# Designing a nanobody against a Veillonella VapC toxin

The target is a type II toxin-antitoxin system VapC family toxin from unclassified Veillonella.

Target sequence: MNILLDTHILLWLLFDDSKLSNNCKNILSSQDTYIFFSVISLWEIEIKHNKYPDRFPYDAEIVYKLAKQSGLRLLSLSPENIFMIRTLTRTESAKAHHDPFDKIMISQAKAERMQFITHDELLLGYNEPCVSWV

Starting nanobody, numbered sequentially along the chain: QVQLQESGGGLVQPGGSLRLSCAASGSISSYLKLGWYRQDPGKGRELVALIVDGRLTSYAGSVKGRFTISRDNAKNTVYLEMSSLKPEDTAVYYCNAARQIGKFLVAHFWGQGTQVTVSS

Predicted starting complex, target first:
């Protein structure tokens, strides 16, 4: 099974695993599982590092190197990942607006047939079986 | 499994300096990340300083230029040199080491913490 991490799960894995649930840790340790992080997360991190250097004291280069050394695989952005955006739908009752980083990463997971894991309950508003709350 | 023990905390006046030490029970040269975190009462731990890949360092914006992280692999010790201390630096400081376990997991090891209090 191929798993794509949202940015917060990635950062918790690398910097503070006390925020990861036991269920999340069990999923990440499965023998038949491959774990990816998106180039989009690196972009989000660089922006947040520059804007909020106390909350995000690590830049994209630090995160990239640590993620690679931890055995995680980089998922690049393809045109097909972008084209998938138009297929995403939300339930009628879902709360408005998600940040664009989450939206493009869900599109990547859908296009690449991966499971996107997140702790953001707002992302459950997508009608997408590839989004799993952990 | 490594054990970490912090020392060097205490009471210091604003503008003062402290050196925190973190003694590890085993080799620190094999770890992916070594770091210092701090925690205010009732809040989560926040990253203060880190070393990745043995030499890349990064700091929280509020401590940059005042704090320096370093390590001594021969002594299995991580240091945090703190200068120009401010009351807002008051916190419990935790040493952290991280290494890969298994295929994709990163295990984090934490010390017991050492109190730093900056007050006149």
């Amino acid at each position: 099974m191929n798993i794509l991490l949202d940015t917060h799960i990635l950062l918790w894995l690398l910097f503070d695993d006390s925020k990861l649930s036991n269920n999340c840790k069990n999923i990440l340790s499965s023998q038949d599982t491959y774990i990816f992080f998106s180039v989009i997360s690196l972009w989000e991190i660089e922006i947040k590092h520059n804007k909020y250097p106390d909350r995000f004291p690590y830049d994209a280069e630090i995160v990239y190197k640590l993620a690679k050394q931890s055995g995680l695989r980089l998922l690049s952005l393809s045109p097909e990942n972008i084209f998938m955006i138009r297929t995403l739908t939300r339930t009628e009752s879902a709360k408005a607006h998600h940040d664009p980083f989450d939206k493009i990463m869900i599109s990547q997971a859908k296009a690449e047939r991966m499971q996107f894991i997140t702790h953001d309950e707002l992302l459950l508003g997508y009608n997408e079986p590839c989004v799993s709350w952990v | 499994q490594v054990q970490l023990q912090e020392s060097g905390g205490g009471l210091v006046q604003p503008g003062g300096s402290l050196r925190l030490s973190c003694a590890a029970s085993g080799s620190i040269s094999s770890y992916l990340k070594l770091g210092w975190y701090r925690q205010d009462p009732g809040k989560g731990r926040e990253l203060v300083a880190l070393i990745v890949d043995g030499r890349l360092t990064s700091y929280a914006g509020s401590v940059k230029g005042r704090f320096t992280i370093s390590r001594d692999n021969a002594k299995n010790t991580v240091y945090l040199e703190m200068s120009s201390l401010k009351p807002e630096d008051t916190a419990v400081y935790y040493c952290n080491a991280a290494r890969q376990i298994g295929k994709f997991l990163v295990a984090h090891f934490w010390g017991q913490g050492t109190q730093v209090t900056v007050s006149s």

All structures here are computed rather than measured, so every effect on binding is a prediction.

## The CDR2 and CDR3 contacts

What does S58D/H108Q do to the starting design? In CDR2, Ser58 hydrogen-bonds to the backbone of target Pro57. In CDR3, His108 bonds to the backbone of target Leu13 and Leu14 and rests against Leu14, Phe15 and Asp17. Predicted binding is greatly reduced. The variant has no reliable pose, so neither substitution can be singled out.

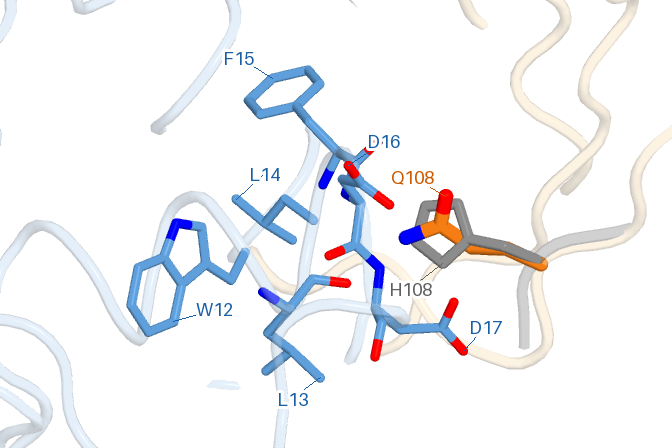
H108Q near target Leu13 to Asp17, with the variant overlaid on the earlier pose, the old side chain gray, the new one orange and target residues blue. These views use one predicted model apiece and draw its polar contacts as dashes; a bond that most other predictions lack is treated as absent in the text.

How does Y59R/K103R compare? Tyr59 in CDR2 only brushes target Pro57, and Lys103 in CDR3 grazes the target around Gln31 and Tyr34. The pair is predicted to be harmless. Arg59 stays peripheral, while Arg103 bonds to the backbone of target Gln31 and leans on Tyr34. Losing the salt bridge from framework Arg45 to target Asp16 may offset that gain.

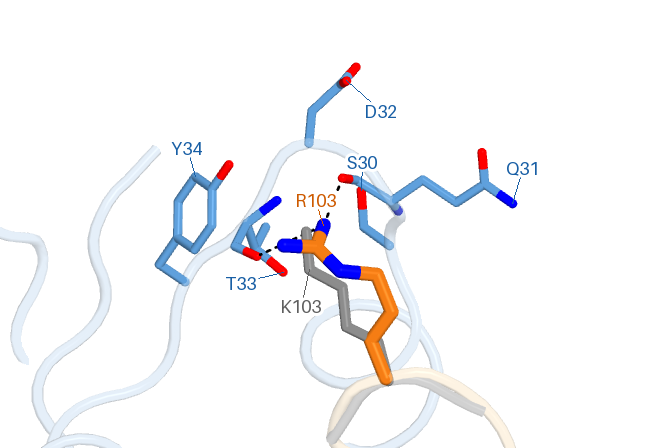
K103R beside target Ser30 to Tyr34.

What follows from enlarging neighboring CDR3 residues with F104Y/L105F? Phe104 lies against target Thr33, Ile35 and Gly71, and Leu105 against Ser29. Predicted binding is essentially unchanged. Tyr104 adds target Tyr34 and Leu72, and Phe105 shifts to Lys25. This surface seems to accept larger rings without rewarding them here.

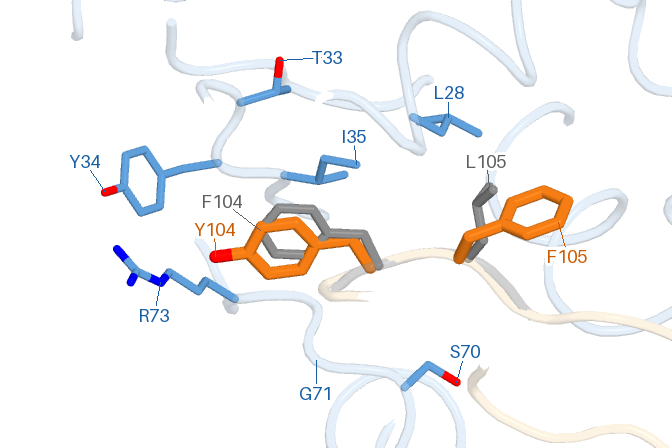
F104Y/L105F, shown with target Leu28, Thr33 to Ile35, Ser70, Gly71 and Arg73.

And the tyrosines of D53Y/H108Y? Asp53 in CDR2 hydrogen-bonds to target Gln69, while His108 holds the target's Leu13 to Asp17 stretch. This variant is predicted to be very harmful. No dependable pose emerges, leaving no contacts to explain the loss.

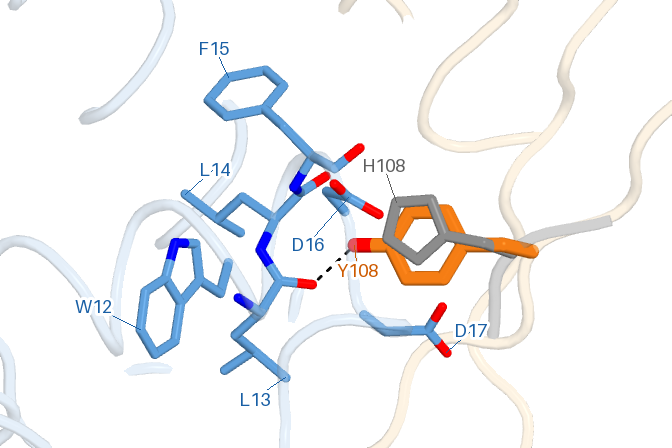
H108Y beside target Trp12 to Asp17.

What about the conservative D53E/F104Y? It lengthens the acid that bonds to target Gln69 and adds a hydroxyl to the ring on target Ile35. Predicted binding stays about level. Glu53 rests on target Lys65 and Gln69 without the hydrogen bond, and Tyr104 bonds to the backbone of target Thr33 and reaches Leu28. The binder's Arg45 salt bridge also goes, so gains and losses may cancel.

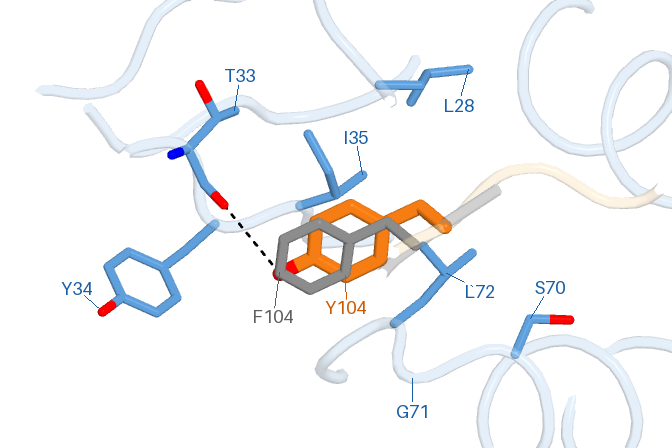
F104Y among target Leu28, Thr33 to Ile35 and Ser70 to Leu72.

How does CDR2 respond to L56Y/Y59H? Leu56 sits on target Ile62 and Lys65, and Tyr59 skims Pro57. The substitutions are predicted to be harmless. His59 remains marginal, and Tyr56 keeps target Lys65 but leaves Ile62, at no evident cost in this design.

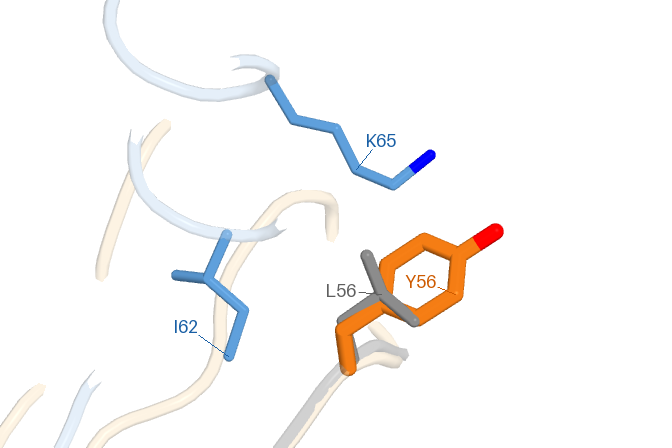
L56Y beside target Ile62 and Lys65.

What if F104I/H108K replaces both CDR3 rings? Phe104 covers target Thr33, Ile35 and Gly71, and His108 lies along Leu13 to Asp17. Predicted binding is reduced. Ile104 finds hydrophobic partners, including target Leu13 and Leu28. Lys108 forms a salt bridge with target Asp17 but gives up the histidine's packing and backbone bonds, and framework Tyr37 and Arg45 lose their links to the target. The new charge pair may be too little compensation.

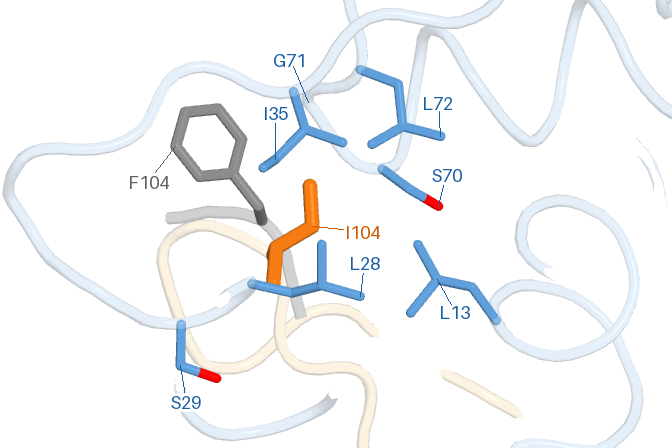
F104I near target Leu13, Leu28, Ile35 and Leu72.

Does L105Q/A107Y matter? In CDR3, Leu105 touches target Ser29, and Ala107 has no lasting contact. Predicted binding is about the same. Gln105 still meets target Ser29, and Tyr107 finds no steady partner, suggesting that neither side chain contributes much here.

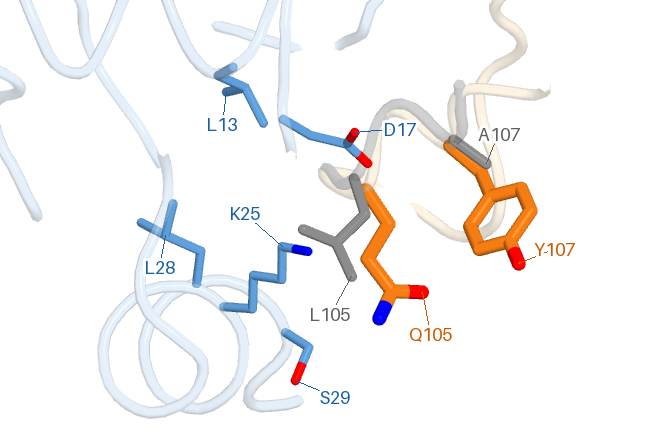
L105Q/A107Y with target Leu13, Asp17, Lys25, Leu28 and Ser29.

## CDR1 and CDR2 along the helix and nearby loops

What comes of L32H/L50W? Leu32 in CDR1 lies on the target helix at Leu66, Gln69 and Ser70, and Leu50 in CDR2 meets Ile62. The predicted effect is severely harmful. No trustworthy pose is found. Added polarity at 32 or bulk at 50 could disturb the fit against the helix, but both explanations are guesses.

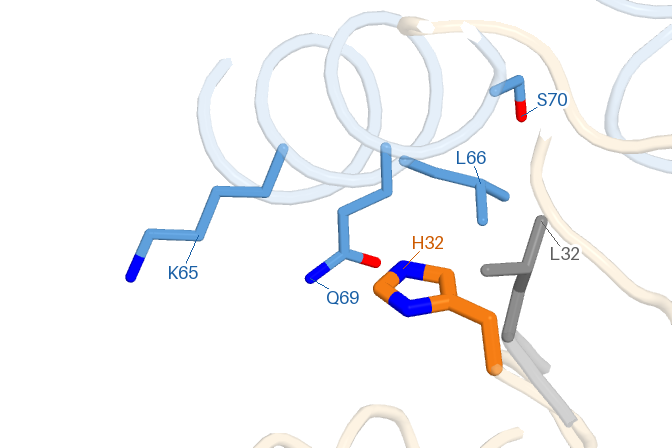
L32H overlaid on the earlier pose, near target Lys65, Leu66, Gln69 and Ser70.

Where does K33Y/S58G lead? Lys33 in CDR1 lies against target Phe15 and Leu66, and Ser58 bonds to the backbone of target Pro57. Predicted binding is greatly improved, and this variant becomes the running best. Tyr33 keeps the lysine's partners and bonds to the backbone of target Leu14. A ring plausibly suits these hydrophobic neighbors better than a charge does.

Gly58 makes only slight contact, but binder Tyr59 now forms a backbone-to-backbone bond with target Pro57, perhaps because glycine allows a closer approach. The binder's Tyr37 and Arg45 links disappear. Either substitution, or both, could account for the gain.

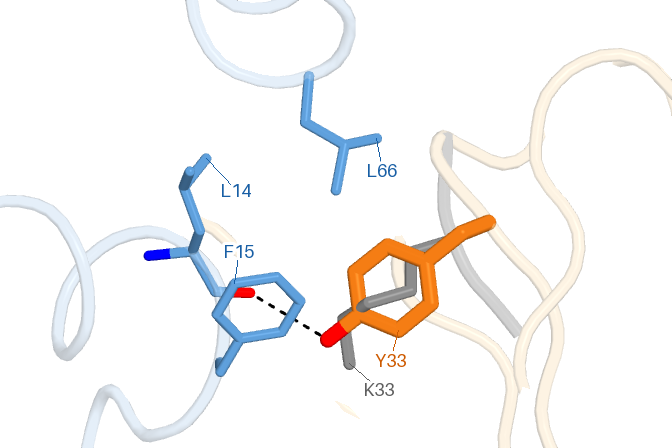
K33Y among target Leu14, Phe15 and Leu66.

What does L32Y/D53Y do to this new running best? Leu32 touches target Leu66 and Gln69, and Asp53 bonds to Gln69. Predicted binding drops sharply. Tyr32 bonds to target Ser70, and Tyr53 to Gln69 and the Lys65 backbone. However, binder Tyr33 loses its bond to target Leu14, and binder Lys103 its bonds to Ser30 and Thr33. The bulky rings may shift the nanobody away from those contacts. Both variants containing D53Y fare badly, though it is never tested alone.

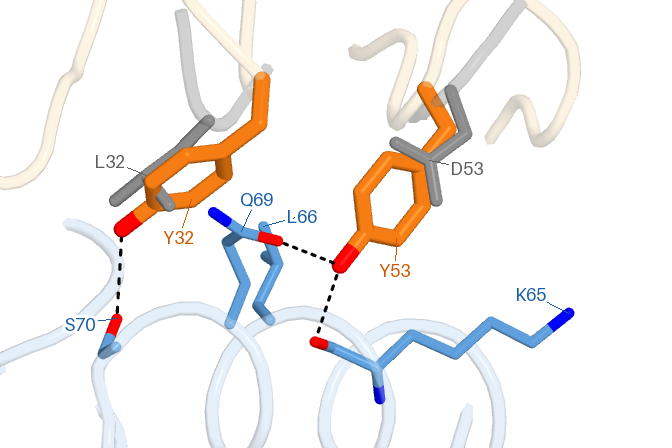
L32Y/D53Y against target Lys65, Leu66, Gln69 and Ser70.

How does V52I/L56Y fare in CDR2? Val52 touches target Leu66, and Leu56 spans Glu61, Ile62 and Lys65. The pair is predicted to be strongly harmful. Ile52 adds target Ile62, but Tyr56 retains only Lys65. Leucine may fit the helix better, although L56Y was tolerated earlier, so crowding with Ile52 or the changed background may matter.

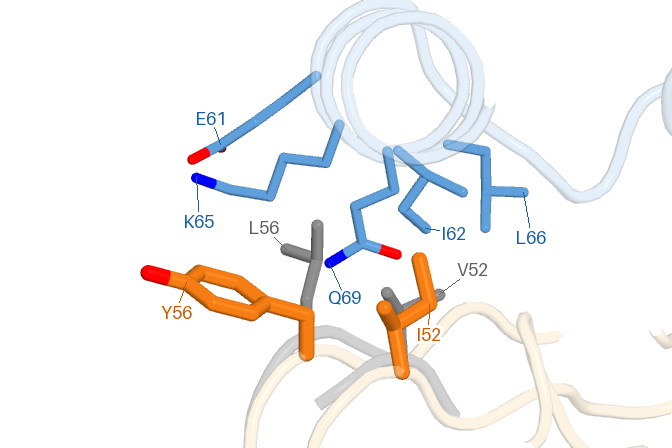
V52I/L56Y along target Glu61, Ile62, Lys65, Leu66 and Gln69.

## CDR3 and the helix-facing side of CDR2

What is the effect of F104Y/H108F? In the running best, Phe104 contacts target Ile35, Gly71 and Leu72, while His108 rests on Phe15 and bonds to its backbone. This variant is predicted to be helpful and takes over as the running best. Tyr104 adds target Leu28 and a bond to the Ile35 backbone. Phe108 trades its predecessor's hydrogen bond for broader packing from target Leu14 to Asp17.

Earlier variants with F104Y were neutral, which hints at a role for Phe108, but the backgrounds differ. Nor does a ring at 108 guarantee a gain, given the result for D53Y/H108Y.

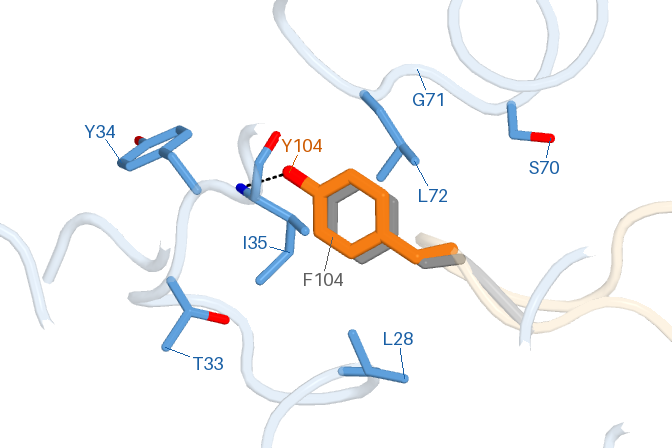
F104Y with target Leu28, Thr33 to Ile35 and Ser70 to Leu72.

What happens when L56Y/L105F is added? Leu56 covers target Glu61, Ile62 and Lys65, and Leu105 now meets Lys25 and Leu28. Predicted binding is reduced. Tyr56 again leaves target Ile62. Phe105 spreads onto target Leu13 and Ser29, while binder Tyr104 loses Leu28 and moves its backbone bond from Ile35 to Thr33. The neighboring rings may compete for space, a problem not apparent when they were paired in the starting design.

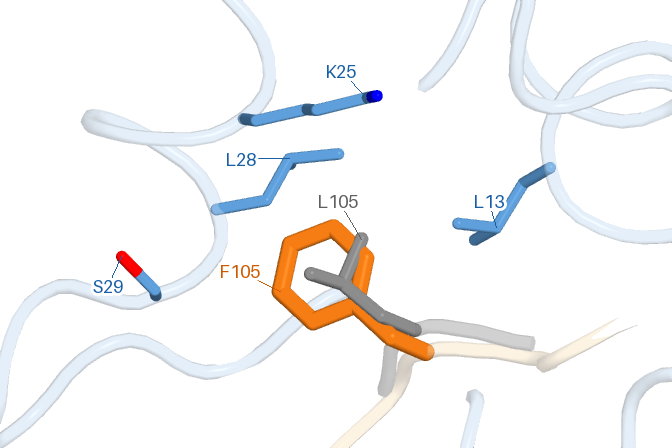
L105F near target Leu13, Lys25, Leu28 and Ser29.

How does V52I/L56Y behave with the revised CDR3? Val52 still touches target Leu66, and Leu56 still spans Glu61, Ile62 and Lys65. Again the pair is predicted to be harmful, though less severely. Ile52 gains target Ile62, and Tyr56 holds only Lys65. The salt bridge from binder Asp53 to target Lys65 and the backbone bond from binder Tyr59 to target Pro57 both vanish, suggesting that the extra bulk unseats CDR2.

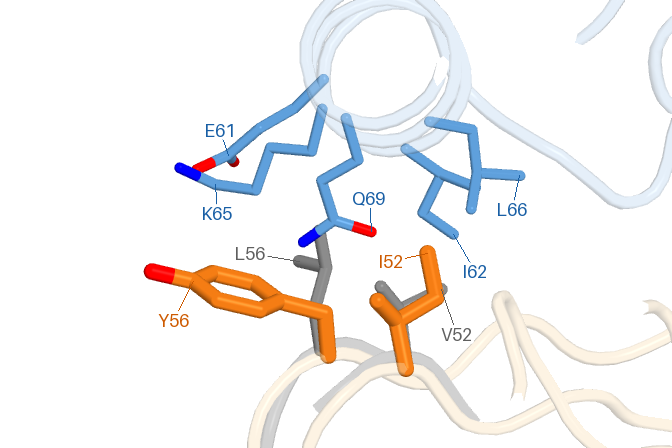
V52I/L56Y beside target Glu61, Ile62, Lys65, Leu66 and Gln69.

What does D53E/V106L change? Asp53 pairs with target Lys65, and Val106 in CDR3 grazes Leu13, Asp17 and Ser70. Predicted binding is effectively unchanged, so the running best stands. Glu53 loses the salt bridge while Leu106 settles against target Leu14, possibly an even trade.

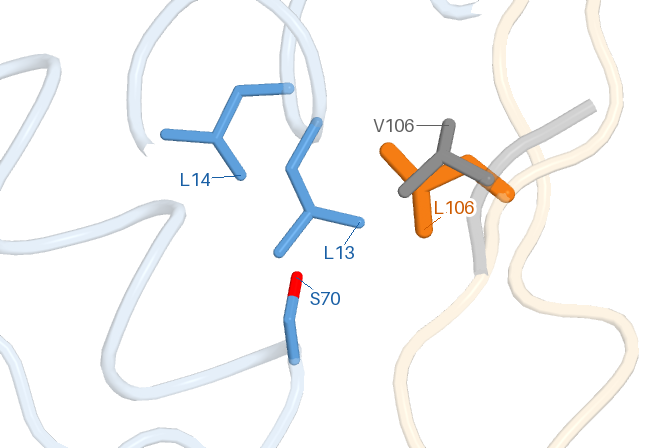
V106L near target Leu13, Leu14 and Ser70.

## The interface as a whole

The best design overall carries K33Y/S58G/F104Y/H108F. Its modeled interface is confident, and its predicted binding is greatly improved over the start.

Final sequence: QVQLQESGGGLVQPGGSLRLSCAASGSISSYLYLGWYRQDPGKGRELVALIVDGRLTGYAGSVKGRFTISRDNAKNTVYLEMSSLKPEDTAVYYCNAARQIGKYLVAFFWGQGTQVTVSS

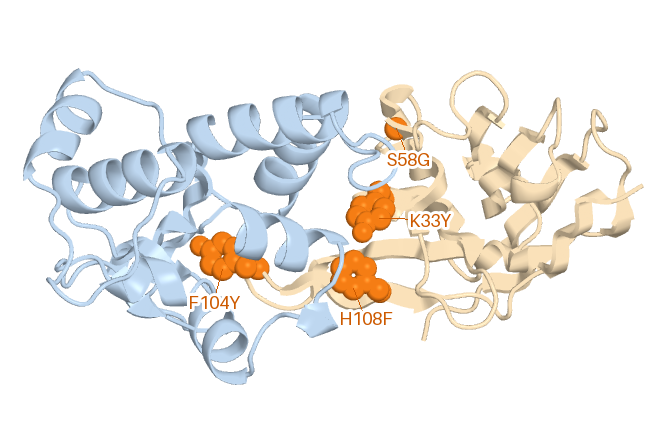
The final complex, with the target pale blue, the binder pale orange and side chains that differ from the start as orange spheres.

The predictions favor aromatic side chains over the target's hydrophobic patches. Binder Tyr33 and Phe108 share target Phe15, and binder Tyr104 lies among target Leu28, Ile35 and Leu72. Both tyrosines also bond to the target backbone. Because the substitutions came in pairs, their individual contributions remain uncertain.

Along the target helix from Glu61 to Gln69, the predictions favor keeping the binder's aliphatic Leu32, Leu50, Val52 and Leu56, with an acid at 53 and glycine at 58. Binder Leu47, Tyr59, Gly61 and Ser62 hold the target's Pro53 to Tyr58 loop, while binder Gln100 and Lys103 supply backbone-directed hydrogen bonds near the CDR3 patch. The side chains at binder positions 59 and 107 appear tolerant.

The predictions argue against crowding the helix with large rings at binder positions 32, 50, 53 or 56, and variants with glutamine, lysine or tyrosine at 108 all fare worse. A new hydrogen bond or salt bridge offers little predicted benefit when established contacts are lost along with it.